# Recognition of aspartate 1-decarboxylase by a helical minibinder

Aspartate 1-decarboxylase is a bacterial enzyme that makes β-alanine, a precursor of pantothenate. The site considered here consisted of β-strands and their adjoining loops, where nonpolar side chains and glycines lay among several basic residues.

Target sequence: MIVRLLKSKLHRARVTGGDVNYEGSLTISSDLMEAVGILPYEKVLVGNMANGERFETYAIPGARGKGEIVLNGGAALLGKKGDLVTIMTFADLPAKEAASHEPRKATLQEGNRLPRG

Starting binder, 82 residues: GEVYYYLKNKEYSEEVDEAAEMLVWNKDEYEDEIKKYQEEYPGLEFYDILILIALSMSEEEKEEVKELYKKEMLKKYGVYLR

The binder's helix 2 lay against target residues including K9, G47 and R54. Helix 3 met the target's loop from M49 to N51, while helix 4 and the C-terminal tail reached its R4, L5 and F90.

Nothing was measured in a laboratory: both the structures and the effect of each swap were computed. Each step was made on, and compared with, the best design so far, called the reference.

## Helix 2 and the tail

Step 1 combined W25F in helix 2 with L81F in the tail, and predicted binding improved greatly. W25 had rested on the target's L45, V46, G47, R54 and M88, whereas the smaller F25 lay on G47 and R54. In the tail, L81 had only grazed the target's L6, and F81 settled against it. Either ring could have improved the fit, and this step could not separate them. The design with both swaps became the reference.

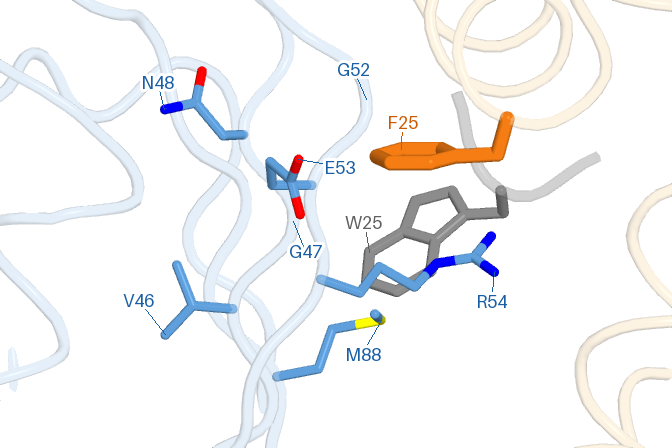
W25F, with the old side chain in gray, the new one in orange, and target residues including G47, R54 and M88 in blue. Only one of the repeated predictions is pictured each time, with dashes for its possible hydrogen bonds; only those that persist from model to model count as bonds in the text.

Step 2 paired F25W with E72D in helix 4, and the variant was predicted to bind about as well as the reference. The restored tryptophan covered the target's G47, G52 and R54, and the shorter D72 kept the salt bridge to R54. Binder D17 and E21 lost polar contacts, while binder E45 gained a salt bridge to target R14. The tie hinted that L81F mattered in the earlier gain, although E72D clouded the comparison. Neither swap was kept.

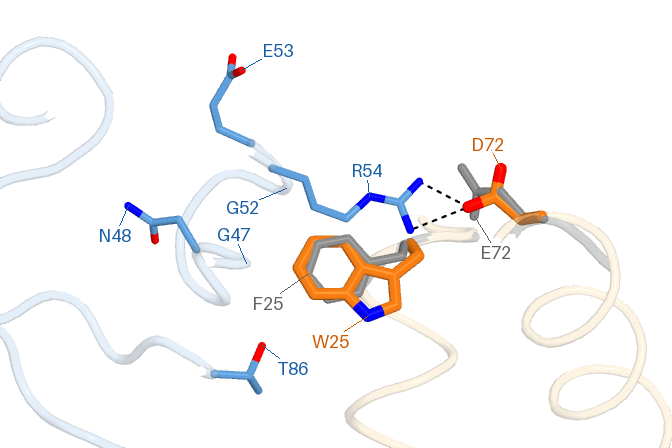
F25W and E72D beside target residues G47, G52, R54 and T86.

Step 3 assessed E14L in helix 2, and its computed binding was weaker than that of the reference. Neither side chain made a lasting contact with the target, so the contacts did not explain the loss. E14 stayed.

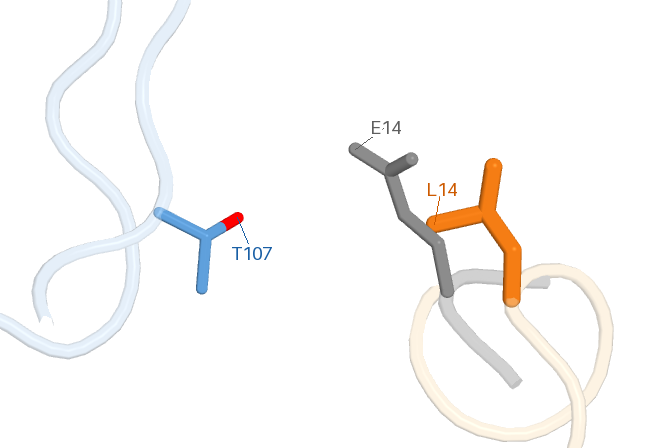
E14L shown with target residue T107.

## Helices 3 and 4

In step 4, the Y47H variant showed improved predicted binding. Histidine, like tyrosine before it, leaned from helix 3 onto the target's M49. Nearby, binder V24 gained contact with target R54, and binder E21 no longer lay against target H11. The smaller ring may have let helix 2 seat differently, since its own partner was unchanged. Y47H joined W25F and L81F in the reference.

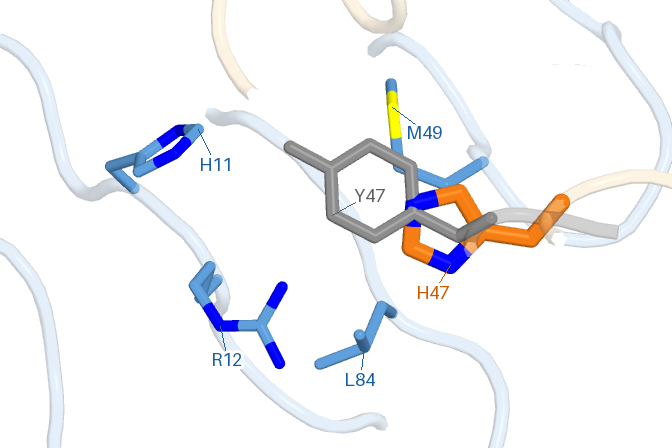
Y47H among target residues H11, R12, M49 and L84.

Applied in step 5, Y77F in helix 4 was predicted to be detrimental to binding. Y77 had touched the target's L45 and E56 and made a backbone hydrogen bond with its R4; F77 retained only L45. Because the swap removed just a hydroxyl, that group appeared to help position the ring on this partly polar surface. Tyrosine was retained.

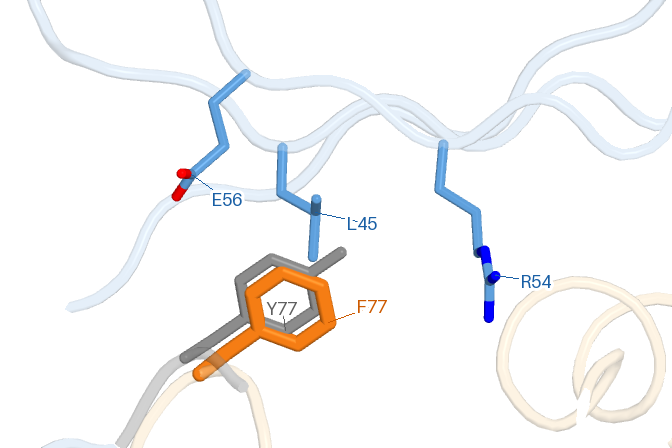
Y77F beside target residues L45, R54 and E56.

Step 6 combined M73I in helix 4 with V79L in the tail, and modelled binding worsened sharply. I73 still met the target's F90, but L79 lost valine's hold on target R4, L5 and F90, and binder Y80 came away from L5. This suggested a displaced tail, although neither swap was tested alone. Both were dropped.

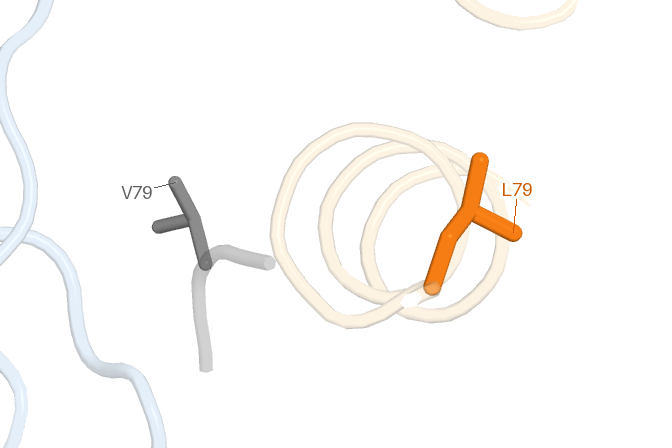
V79L, with the old binder laid onto the new pose and no target residue near enough to draw.

## The target's strands

Step 7 introduced V24F and F25Y in helix 2, a variant expected to bind less well. F24 added target N48 to valine's partners, but Y25 lost the target's L45 and G47 and the backbone hydrogen bond with R54, all of which F25 had in this reference. Binder E21 also parted from target T86. The combined bulk may have kept the helix from lying close to the strands. The reference stood.

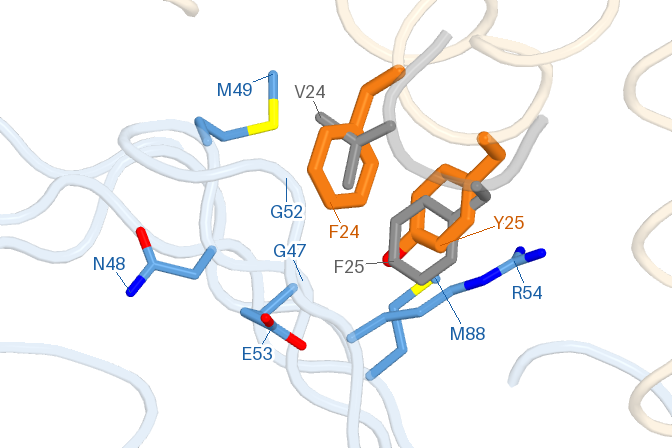
V24F and F25Y with target residues including G47, N48, M49, R54 and M88.

Step 8 examined E21V in helix 2, whose predicted binding fell below that of the reference. Valine still touched the target's M49 and T86, but could form neither glutamate's salt bridge to K9 nor its hydrogen bond to T86. Nonpolar contact alone seemed a poor substitute, and E21 remained.

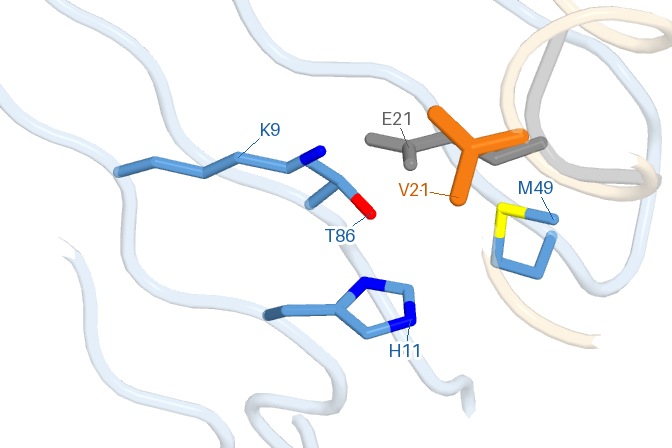
E21V among target residues K9, H11, M49 and T86.

In step 9, the F81I variant showed reduced computed binding. The phenylalanine in the tail had rested on the target's L6, whereas isoleucine found no stable partner. Since the original leucine had also scarcely reached L6, the ring's longer reach probably mattered more than hydrophobicity alone. F81 was kept.

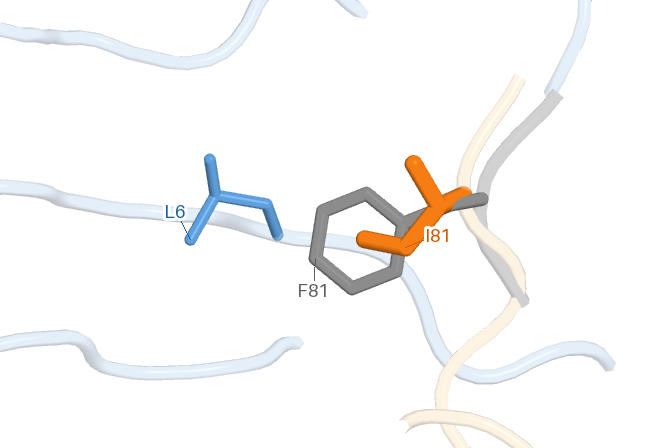
F81I shown with target residue L6.

Made in step 10, F25I was predicted to be highly detrimental. F25 had spanned the target's L45, G47, R54 and M88; isoleucine touched only R54 and lost the backbone hydrogen bond there. Glycine leaves a strand's backbone exposed, and a flat ring could plausibly cover the surface at G47 as a branched chain could not. The swap was discarded.

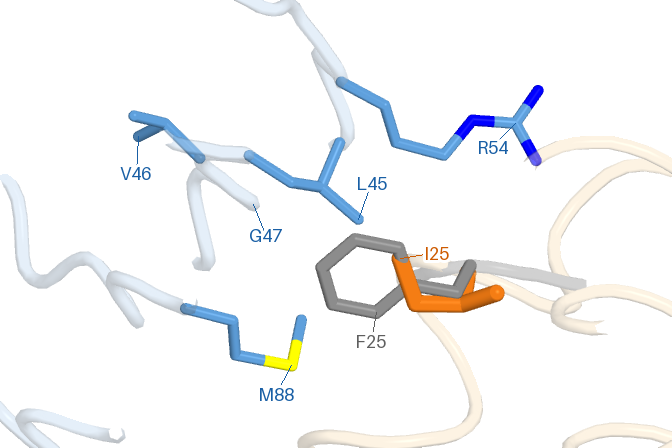
F25I beside target residues L45, V46, G47, R54 and M88.

## The M49 loop and nearby R54 on the target

With F46N in helix 3, at step 11, predicted binding worsened greatly. The phenyl ring had lain across the target's A50, N51 and G52. Asparagine kept A50 and made a hydrogen bond to the backbone of target M49, while binder V24 lost target G52 and R54. The new bond apparently could not replace broad coverage of the loop, and F46 stayed.

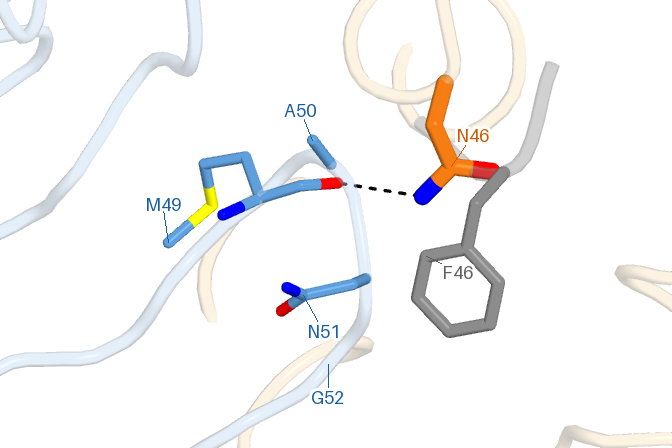
F46N with target residues M49, A50, N51 and G52.

The D28I variant of step 12 was predicted to bind about as well as the reference. This helix 2 position gave up its salt bridge to target R54 and made no lasting contact in its place. Binder E72 formed a bridge to the same arginine, which may have compensated. The swap was not carried forward.

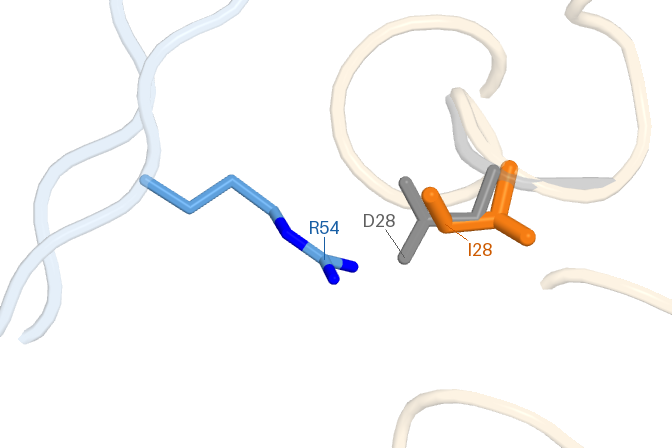
D28I shown with target residue R54.

Step 13 assessed D17L in helix 2 together with F46S, and modelled binding was far weaker than that of the reference. L17 touched the target's R12 but lacked aspartate's salt bridge to it and hydrogen bond to H11. S46 reached only A50 of the target loop. The lost coverage echoed F46N, though the damage could not be divided between the swaps. Neither was retained.

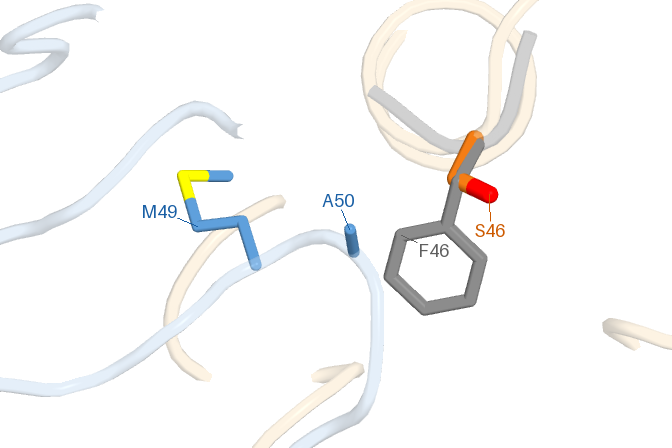
F46S near target residues M49 and A50, with the old binder laid onto the new pose.

## The middle of helix 2

In step 14, the F25L variant showed greatly reduced predicted binding. Like isoleucine, leucine kept only target R54, giving up L45, G47, M88 and the backbone hydrogen bond. Binder D28 also lost its salt bridge. Similar results from differently branched chains pointed to the missing aromatic ring as the cause. F25 remained.

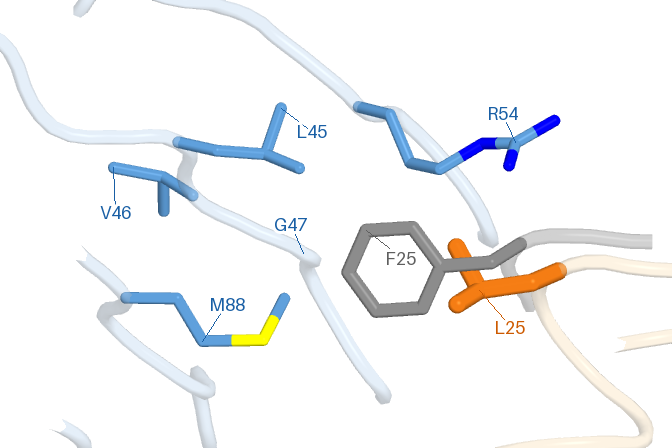
F25L among target residues L45, G47, R54 and M88.

Introduced in step 15, V24Y was predicted to be strongly detrimental. Tyrosine kept valine's partners on the target, G47, M49, G52 and R54, and added hydrogen bonds to the backbone of N48 and E53. However, binder F25 lost target L45 and G47. The larger residue seemed to gain its contacts at its neighbor's expense, and valine was kept.

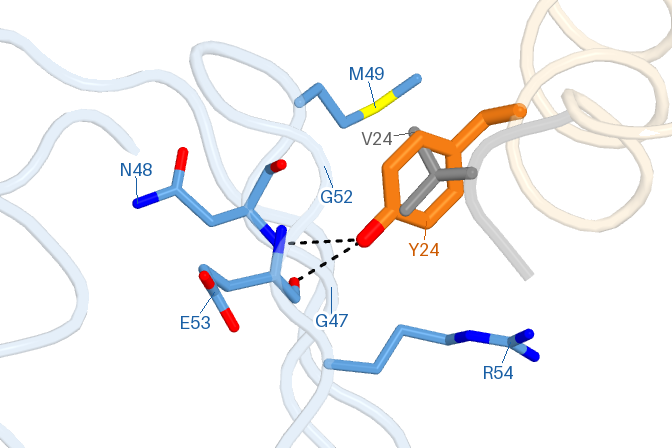
V24Y with target residues G47, N48, M49, G52, E53 and R54.

Step 16 joined V24F to K27R, and computed binding worsened markedly. F24 gained target N48 but lost R54, while R27 stayed on target G52 without lysine's close approach to the positive R54. Binder F25 again left target G47, and binder E21 loosened against M49 and T86. This fitted crowding by a ring at position 24, although K27R could have contributed. Both swaps were set aside.

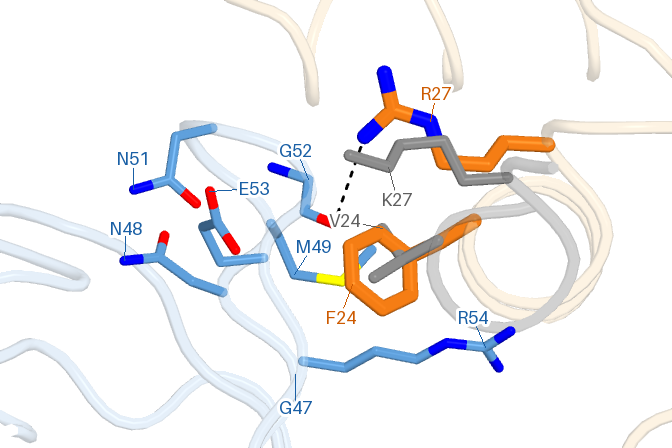
V24F and K27R beside target residues including G47, N48, M49, G52 and R54.

Step 17 made V24N and F25Q, a variant expected to bind far worse. Valine and phenylalanine had together covered the target around G47, M49 and R54. With both replaced by amides, the binder could not be placed reliably, so no new contacts could be read. Loss of the nonpolar patch was a likely reason, and the reference was unchanged.

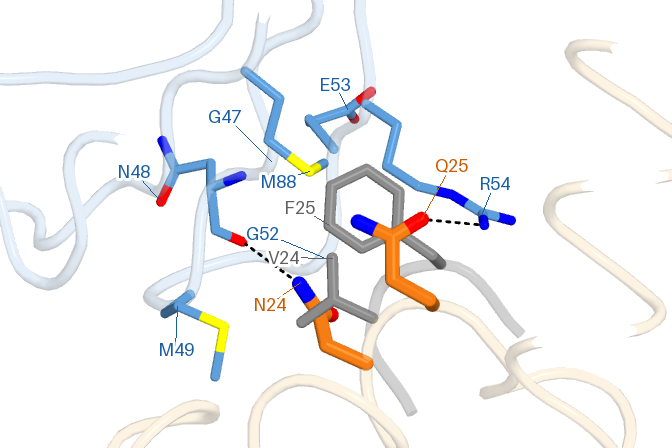
V24N and F25Q shown with target residues including G47, M49, R54 and M88.

## The polar patch at the target's K9 and T86

Step 18 examined E21S, whose predicted binding was much weaker than that of the reference. Serine touched only the target's M49, losing both K9 and T86, and binder V24 and D28 let go of target R54. Valine had at least stayed against T86, which may explain its milder loss. Serine was not adopted.

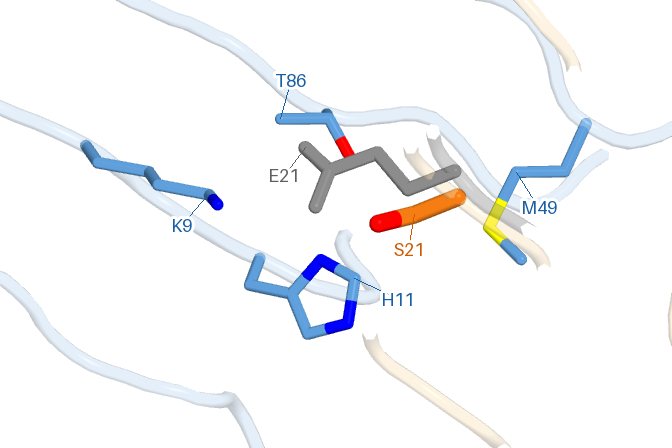
E21S beside target residues K9, H11, M49 and T86.

In step 19, the variant carrying E21T and Y80I showed reduced modelled binding. T21 met the target's H11 and M49 but had no bond to K9 or T86. In the tail, I80 preserved the backbone pairing with target R4 and the contact with L5, and added V3. The other swaps at position 21 made E21T the likelier cause, but Y80I was never tried alone. Neither was kept.

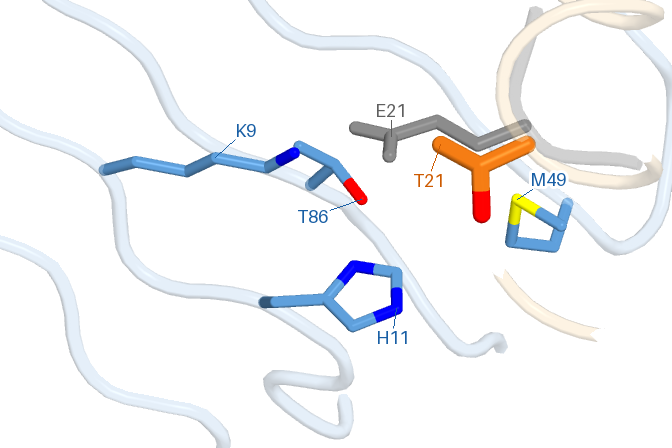
E21T among target residues K9, H11, M49 and T86.

## The interface as a whole

The best design was the reference established in step 4, carrying W25F, Y47H and L81F. It was predicted to bind far better than the starting binder, and its interface was modelled with confidence.

Final binder: GEVYYYLKNKEYSEEVDEAAEMLVFNKDEYEDEIKKYQEEYPGLEFHDILILIALSMSEEEKEEVKELYKKEMLKKYGVYFR

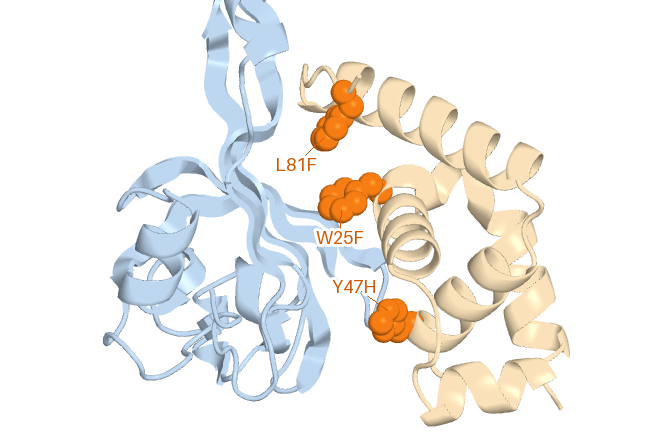
The final complex, with the target in pale blue, the binder in pale orange, and the side chains changed from the start as orange spheres.

At the center of the interface, the predictions favored a compact valine at binder position 24 beside an aromatic ring at 25, lying over the target's G47 and R54. Phenylalanine served there, and tryptophan appeared tolerable. They also favored glutamate at 21, with the length and charge to engage target K9 and T86. On the target's M49 loop, they preferred phenylalanine at binder position 46 and histidine over tyrosine at 47. Toward the tail, they favored the hydroxyl-bearing Y77, a ring at 81 to reach target L6, and keeping M73 and V79 as a pair against target F90.

The predictions disfavored aliphatic residues at binder positions 25 and 81, bulky rings at 24, amides at 24 and 25 together, and short replacements at 21 or 46. The salt bridge from D28 appeared dispensable, whereas replacing E14 with leucine was costly even without a steady contact. New hydrogen bonds at 24 or 46 did not rescue predicted binding when aromatic coverage of the target was lost.